The target is a bacterial glutaredoxin-like protein of the YruB family. The site centres on a proline and tyrosine at the start of a helix, flanked by loops and two arginines. All structures and binding effects here come from computation, and none has been measured.

Target sequence: MEKVVVYSSDTCPYCVAAKDFLKENKVDFVEKNVTTDTEARNELIEKGYRGVPVIVVGDEEIVGFDKPRLESLLNL

Starting antibody Fv, numbered sequentially along each chain: VH: QVQLQESGPGLVKPSQTLSLTCSFSGFSFSTSGVGIGWIRQPSGKGLEWLAHISSIDHKYYNPSLKSRLTISKDTSKNQVSLKITSVTAADTAVYFCAHIYFFNNNLKYWGQGTLVTVSS VL: DIQMTQSTSSLSASVGDRVTITCRASQSILDNLNWYQQKPGKAVKLLIYYADELQSGVPSRFSGSGSGTDYTLTISSLQQEDFATYFCQQSLTLPLTFGQGTKLEIK

Structure prediction before any mutation:
């Protein structure tokens, strides 16, 4: 089972959509909220990103809520 | 190329409802990660964010205007509307609509604005 | 709500000058800071996002810097078309909030 991390913020409608999709498909994930968590924000910037959501599936990083790619990586 | 244009009544009497429409082209609400926001500017003053709406119908409102605001979209017409109820002279301003990119909450493209005056 | 303060309401400068405009947030905004240019009768233009990222199509004489609560917009060599009002805006939390603006005027 691939480890899934969702970088999110309090102001992000597509972060809500991504998390809802993962829950509906019974996919466990860890949320890292860059609004409240400085370490999460620093991790995101170190990866080269300047926004959310960023969804990590194993070694793959998905920018934005790319549903088709997320489905492919999760075998859904 | 992205274009936005506001339309509104110009003059509104106190206690009435102000209705604004943003017409846009160069992108579609079916595009993931985008939306439309409304910002106003009273004469000689700063900018105040009012509301925004996403392509998946998530709506956000400035709490300082409480429940006076209603934002809605008509995807088939590429339009977003804002209503402000019970207007007073304090609602006199230039009203802008703007494309918002939710990945980083930037207001990337703006309309030219439309002046609304609330006067008896 | 996060308050954004631009302590200078207007600046006078000449073509060719280096100009610096400052903005302070009431709390750390973690580089979630945008800069906009406004000219009368024209659409507002995004210049800088995420504190220091130059928006596509914006001349390289514009740059942003800062961190935490203190942020700066710099125009390295002022051009005639740069006379405008400049606003900062935080994008960390809702409501989105703007500074009061700094009007850049010709000397």
């Amino acid at each position: 089972m691939e480890k899934v991390v969702v970088y999110s913020s309090d102001t992000c409608p597509y972060c809500v959509a991504a998390k809802d999709f993962l829950k509906e498909n019974k996919v466990d994930f860890v949320e890292k909220n860059v609004t409240t968590d400085t370490e999460a924000r620093n991790e995101l910037i170190e990866k080269g990103y300047r926004g959310v959501p960023v969804i990590v599936v194993g070694d793959e990083e998905i920018v934005g809520f790319d549903k088709p790619r997320l489905e492919s990586l999760l075998n859904l | 190329q992205v274009q936005l244009q506001e339309s509104g009544p110009g003059l509104v009497k106190p206690s009435q409802t102000l209705s604004l429409t943003c017409s846009f082209s160069g992108f579609s609400f079916s595009t993931s990660g985008v939306g439309i926001g409304w910002i106003r500017q009273p004469s000689g003053k700063g900018l105040e964010w009012l509301a925004h709406i996403s392509s998946i119908d998530h709506k956000y409102y400035n709490p300082s205007l409480k429940s006076r605001l209603t934002i809605s979209k008509d995807t088939s017409k590429n339009q977003v509307s804002l209503k402000i109820t019970s207007v007073t002279a304090a609602d006199t301003a230039v009203y802008f609509c703007a494309h918002i990119y939710f990945f980083n909450n930037n207001l990337k493209y703006w309309g030219q604005g439309t002046l609304v005056t609330v006067s008896s | 709500d996060i308050q954004m303060t631009q302590s200078t309401s207007s600046l006078s400068a000449s073509v060719g000058d280096r100009v610096t405009i400052t903005c302070r947030a009431s709390q750390s905004i973690l580089d979630n800071l945008n800069w906009y240019q406004q000219k009368p009768g024209k659409a507002v233009k995004l210049l800088i996002y995420y504190a220091d990222e130059l928006q596509s199509g914006v001349p390289s004489r514009f740059s942003g810097s800062g961190s935490g609560t203190d942020y700066t917009l710099t125009i390295s060599s002022l051009q005639q078309e740069d006379f405008a009002t400049y606003f900062c805006q935080q994008s960390l939390t809702l409501p989105l909030t703007f500074g009061q603006g700094t009007k850049l005027e010709i000397k």

Initially, the heavy-chain loops surround target P13 and Y14, while heavy-chain F103 lies against target R50 to V52. Light-chain D31 and E53 form salt bridges with target R41 and R50, respectively. This design is the first reference.

## Candidate 1

Heavy-chain S32M/G33L is computed to be favorable. In CDR-H1, serine only grazed target Y14 and F65, whereas methionine packs against both, plus G64 and D66. Leucine keeps glycine's backbone hydrogen bond to target Y14 and adds packing on Y14 and G64. Broader nonpolar coverage probably helps, and this becomes the reference.

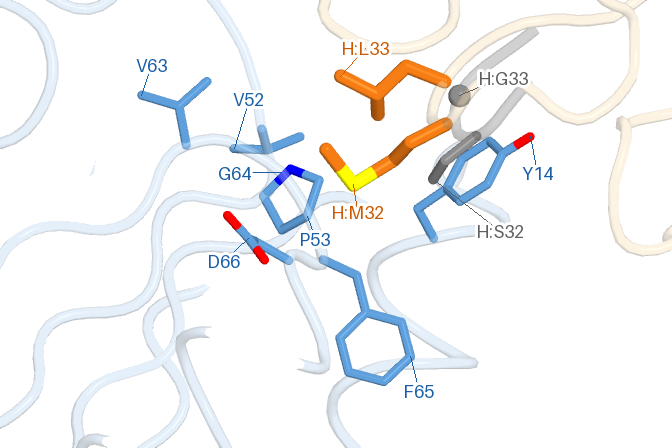
Heavy-chain S32M/G33L near target Y14 and G64 to D66, with old side chains gray, new ones orange and target residues blue. Only one of the repeated predictions is pictured each time, with dashes for its possible hydrogen bonds; the text follows the consensus of the predictions, so the two can differ.

## Candidate 2

With heavy-chain M32T/F103T/N104D and light-chain L94A, predicted binding is much weaker. No reliable pose emerges, so the new contacts are unknown. Shrinking heavy-chain M32 and F103 plausibly sacrifices their extensive packing on the target's loops.

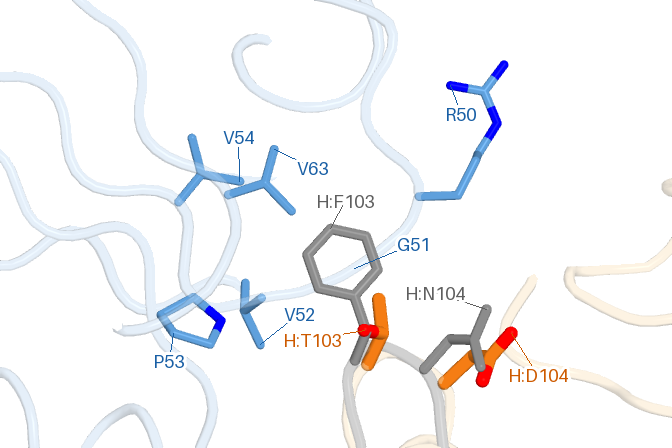
Heavy-chain F103T/N104D overlaid on the reference pose, near target R50 to V54.

## Candidate 3

Heavy-chain H58Y with light-chain L92N/L94Y is expected to enhance affinity. The CDR-H2 histidine contacted target P13 and V16; tyrosine packs on V16 and A17, reaching along the helix to hydrogen-bond with D20. In CDR-L3, asparagine gives up packing on target T35, while tyrosine maintains contact with T11. All three changes carry forward, their individual contributions unresolved.

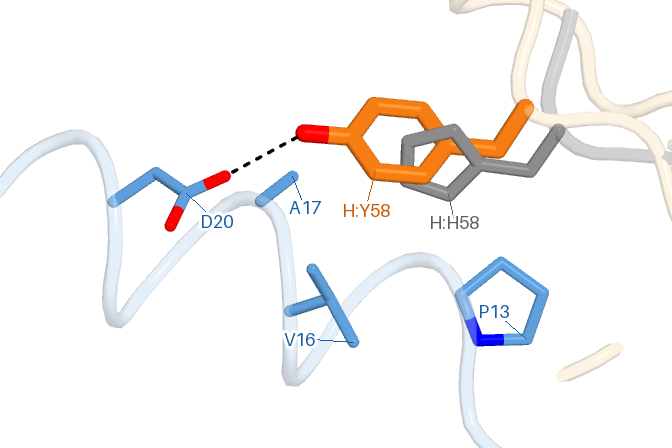
Heavy-chain H58Y beside target P13, V16, A17 and D20.

## Candidate 4

Heavy-chain S54K/I56D/F102Q/N104H is computed to be strongly unfavorable. The complex cannot be placed with confidence. Heavy-chain S54, I56 and F102 all packed on target Y14, whose ring may be poorly served by charged or strongly polar replacements.

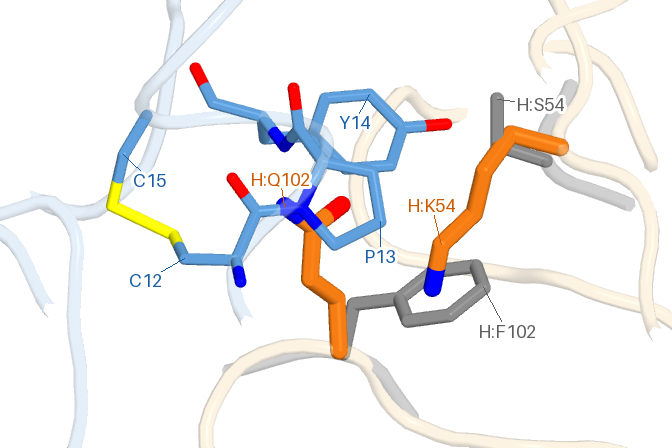
Heavy-chain S54K/F102Q overlaid on the reference pose, near target P13 and Y14.

## Candidate 5

The modelled interaction gets weaker with heavy-chain F103L and light-chain L30P. In CDR-H3, leucine still touches target G51, V52 and V63, but loses Y49, R50, V54 and the backbone hydrogen bond to V52. The CDR-L1 proline loses a backbone hydrogen bond to target R41 and packing on T35. Either change could be responsible.

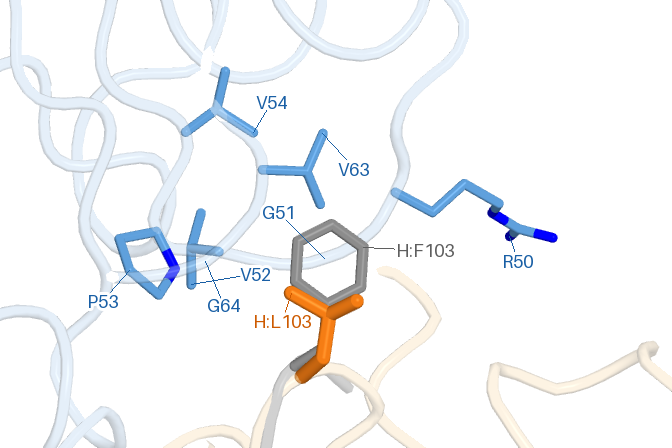
Heavy-chain F103L against target R50 to V54 and V63.

## Candidate 6

Heavy-chain L33I with light-chain L30T/Y94P is expected to reduce affinity sharply. The original residues contacted target Y14, G64, T35, R41 and T11. Branching near the backbone or proline's rigidity might disturb the loops, but there is no dependable pose to check.

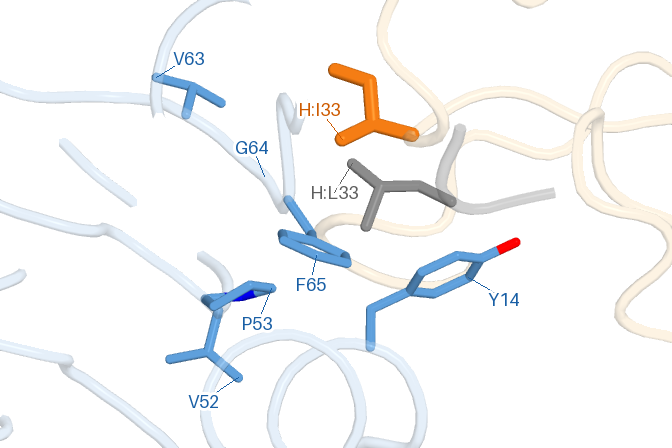
Heavy-chain L33I near target Y14 and G64.

## Candidate 7

Predicted binding is much weaker for heavy-chain T31V with light-chain Y50H/E53M/N92R. Both CDR-L2 replacements still touch target R50, but the salt bridge to it disappears, along with the hydrogen bond to R41 and packing on I45. These losses seem to outweigh the new arginine's contacts with target T35. Heavy-chain position 31 remains peripheral.

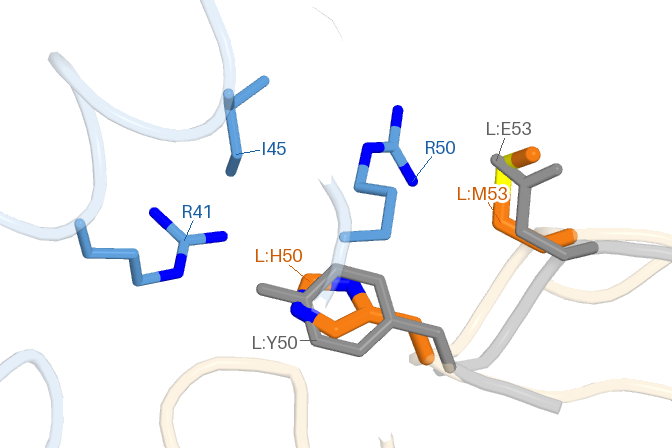
Light-chain Y50H/E53M beside target R41, I45 and R50.

## Candidate 8

Heavy-chain L33G with light-chain D31Y is computed to be unfavorable. Glycine has no side chain to pack on target Y14 and G64, and tyrosine replaces the salt bridge to target R41 with packing alone. Both losses may matter.

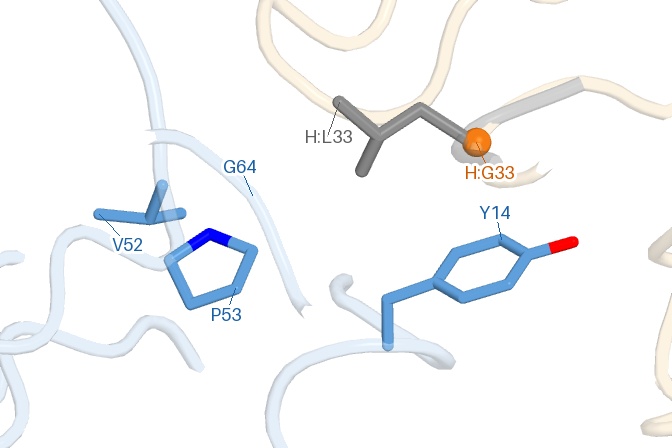
Heavy-chain L33G near target Y14 and G64.

## Candidate 9

With heavy-chain V34A/Y58H and light-chain L30F/N92A, the modelled interaction gets much weaker. Histidine trades target A17 and D20 for P13, while both alanines preserve the earlier contacts. Light-chain positions 30 and 50 lose their hydrogen bonds to target R41, which may account for part of the decline.

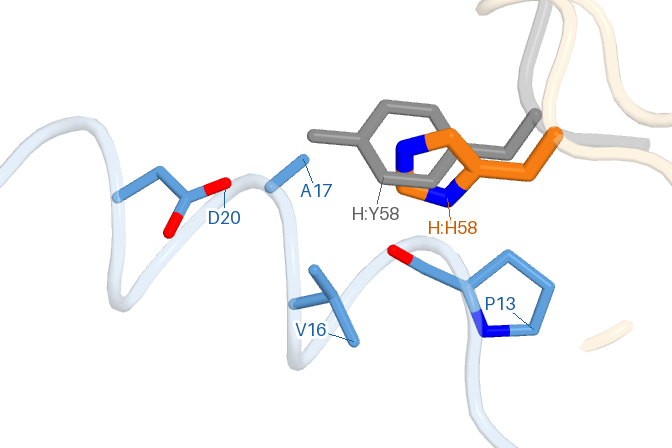
Heavy-chain Y58H beside target P13, V16, A17 and D20.

## Candidate 10

Heavy-chain M32G/L33E/F103S is expected to reduce affinity greatly. Serine retains the backbone hydrogen bond to target V52 but none of phenylalanine's packing, and glycine abandons target G64 to D66. Glutamate gains a hydrogen bond to the target F65 backbone, apparently too little to replace the nonpolar contact.

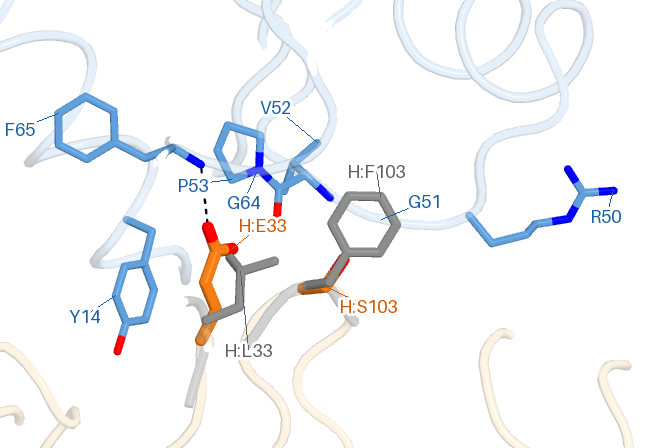
Heavy-chain L33E/F103S near target Y14, V52, G64 and F65.

## Candidate 11

Heavy-chain I56F/Y58R with light-chain S91D is computed to be highly unfavorable. Phenylalanine extends from target Y14 to P13 and A17, but arginine loses A17 and D20, forming no salt bridge despite its charge. Aspartate keeps the backbone hydrogen bond to target T11. Unpaired charges may be costly, though the contacts do not clearly explain so large an effect.

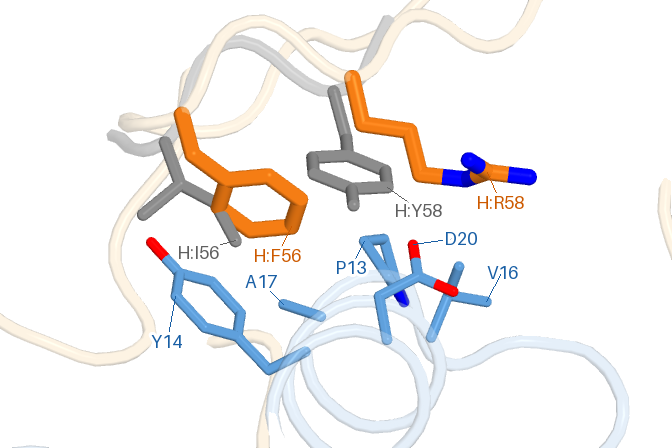
Heavy-chain I56F/Y58R along target P13, Y14, A17 and D20.

## Candidate 12

Predicted binding is essentially unchanged with heavy-chain F29L/L33F and light-chain N92L. The new phenylalanine adds target P53 to Y14 and G64, and light-chain L92 packs on target T35. Possibly offsetting this, heavy-chain F103 loses target V54 and light-chain L30 loses target T35. Heavy-chain position 29 makes no lasting contact either way. The reference stays.

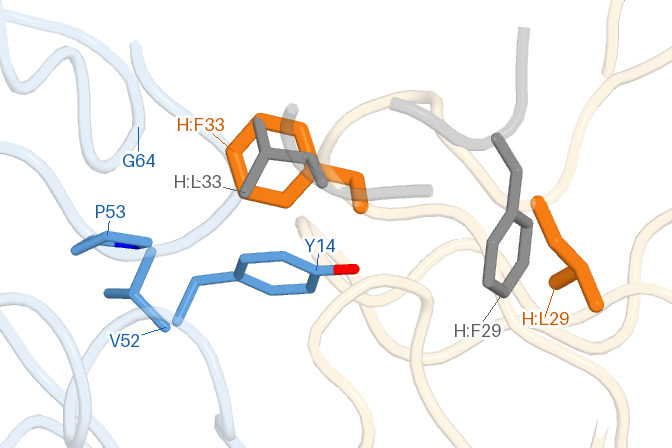
Heavy-chain F29L/L33F, with target Y14, P53 and G64.

## Candidate 13

With heavy-chain S54A/N105Y/N106H and light-chain T93K, predicted binding is much stronger. Alanine packs on target P13 as well as Y14, and lysine goes from skimming target T11 to packing on T35. Nearby, heavy-chain H52 gains target P13, and heavy-chain N104 hydrogen-bonds to the target R50 backbone.

However, tyrosine loses asparagine's hydrogen bonds to target T11, light-chain Y50 releases target R41 and I45, and heavy-chain position 106 still lacks consistent contact. A closer fit around target P13 may contribute, but the contacts only partly explain the gain. All four changes enter the reference.

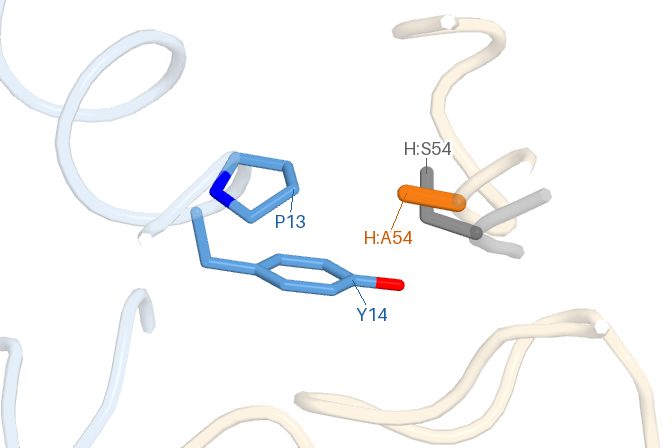
Heavy-chain S54A beside target P13 and Y14.

## Candidate 14

Heavy-chain Y105R with light-chain Y50R/E53D makes the modelled interaction far weaker. The light-chain arginine puts positive charge near target R41 and R50, where tyrosine was neutral. Repulsion is a likely cause, even though aspartate preserves the salt bridge to target R50 and the heavy-chain arginine gains hydrogen bonds to target S9 and T11.

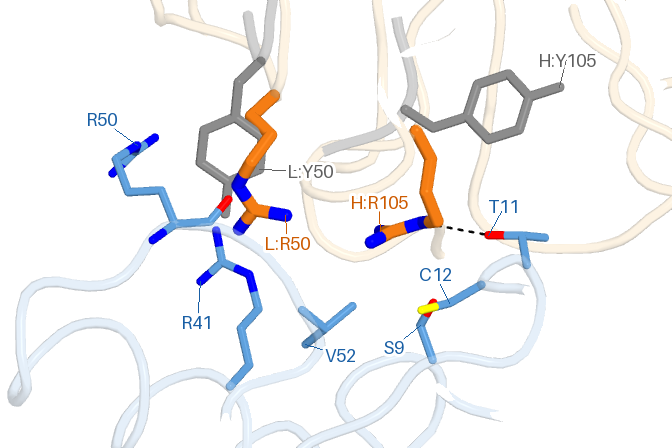
Light-chain Y50R and heavy-chain Y105R, with target S9, T11, R41 and R50.

## Candidate 15

Heavy-chain M32S/Y58H/F102H is expected to reduce affinity severely. The resulting pose is too uncertain to interpret. The changes plausibly weaken several supports at once: methionine on target G64 to D66, tyrosine along the helix, and phenylalanine on target P13 and Y14.

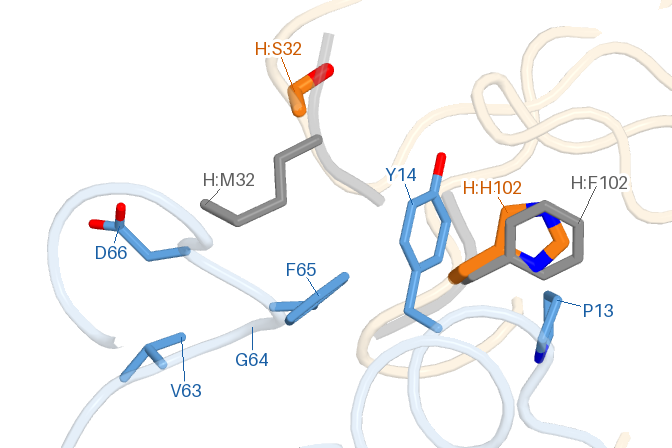
Heavy-chain M32S/F102H near target P13, Y14 and G64 to D66.

## Candidate 16

Heavy-chain Y58H with light-chain K93R is computed to be roughly neutral. Histidine touches target P13 instead of V16, A17 and D20, while arginine exchanges packing on target T35 for a salt bridge with D10. Either these effects cancel or neither matters much here. The changes are not kept.

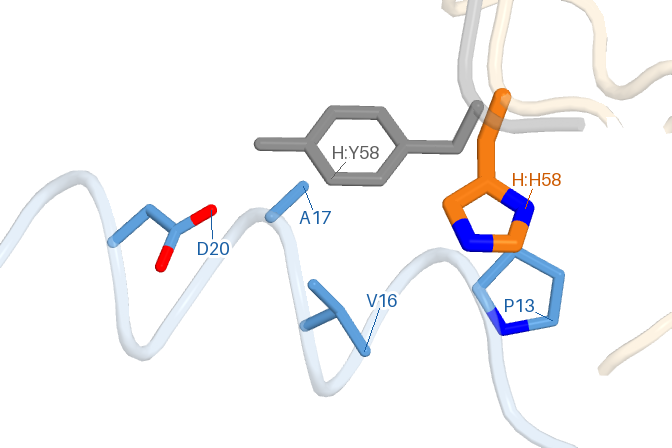
Heavy-chain Y58H near target P13, V16, A17 and D20.

## Resulting design

Candidate 13 is the best overall, with much stronger predicted binding than the start. It carries heavy-chain S32M/G33L/S54A/H58Y/N105Y/N106H and light-chain L92N/T93K/L94Y.

Final sequence: VH: QVQLQESGPGLVKPSQTLSLTCSFSGFSFSTMLVGIGWIRQPSGKGLEWLAHIASIDYKYYNPSLKSRLTISKDTSKNQVSLKITSVTAADTAVYFCAHIYFFNYHLKYWGQGTLVTVSS VL: DIQMTQSTSSLSASVGDRVTITCRASQSILDNLNWYQQKPGKAVKLLIYYADELQSGVPSRFSGSGSGTDYTLTISSLQQEDFATYFCQQSNKYPLTFGQGTKLEIK

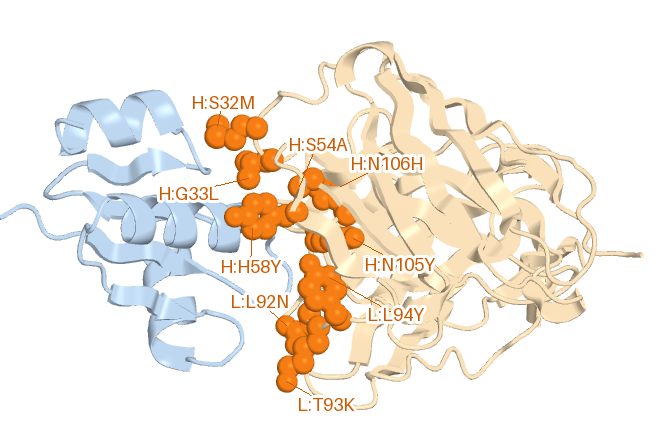
The final complex, with the target pale blue, the binder pale orange and side chains differing from the start as orange spheres.

Because changes always come in groups, preferences at single positions are inferences. The predictions favor nonpolar heavy-chain coverage of target P13, Y14 and the G64 loop: methionine at 32, leucine or phenylalanine at 33, a small residue at 54, isoleucine at 56 and phenylalanine at 102. They also favor heavy-chain F103, which combines broad aromatic packing with backbone pairing to target V52. Heavy-chain Y58 suits the helix, although histidine is tolerated in one combination.

On the light chain, the predictions favor acidic residues at 31 and 53, with leucine at 30 and tyrosine at 50, facing target R41 and R50. They argue against adding positive charge beside those arginines, removing their salt-bridge partners, or replacing the heavy chain's large hydrophobic contacts with small or polar side chains.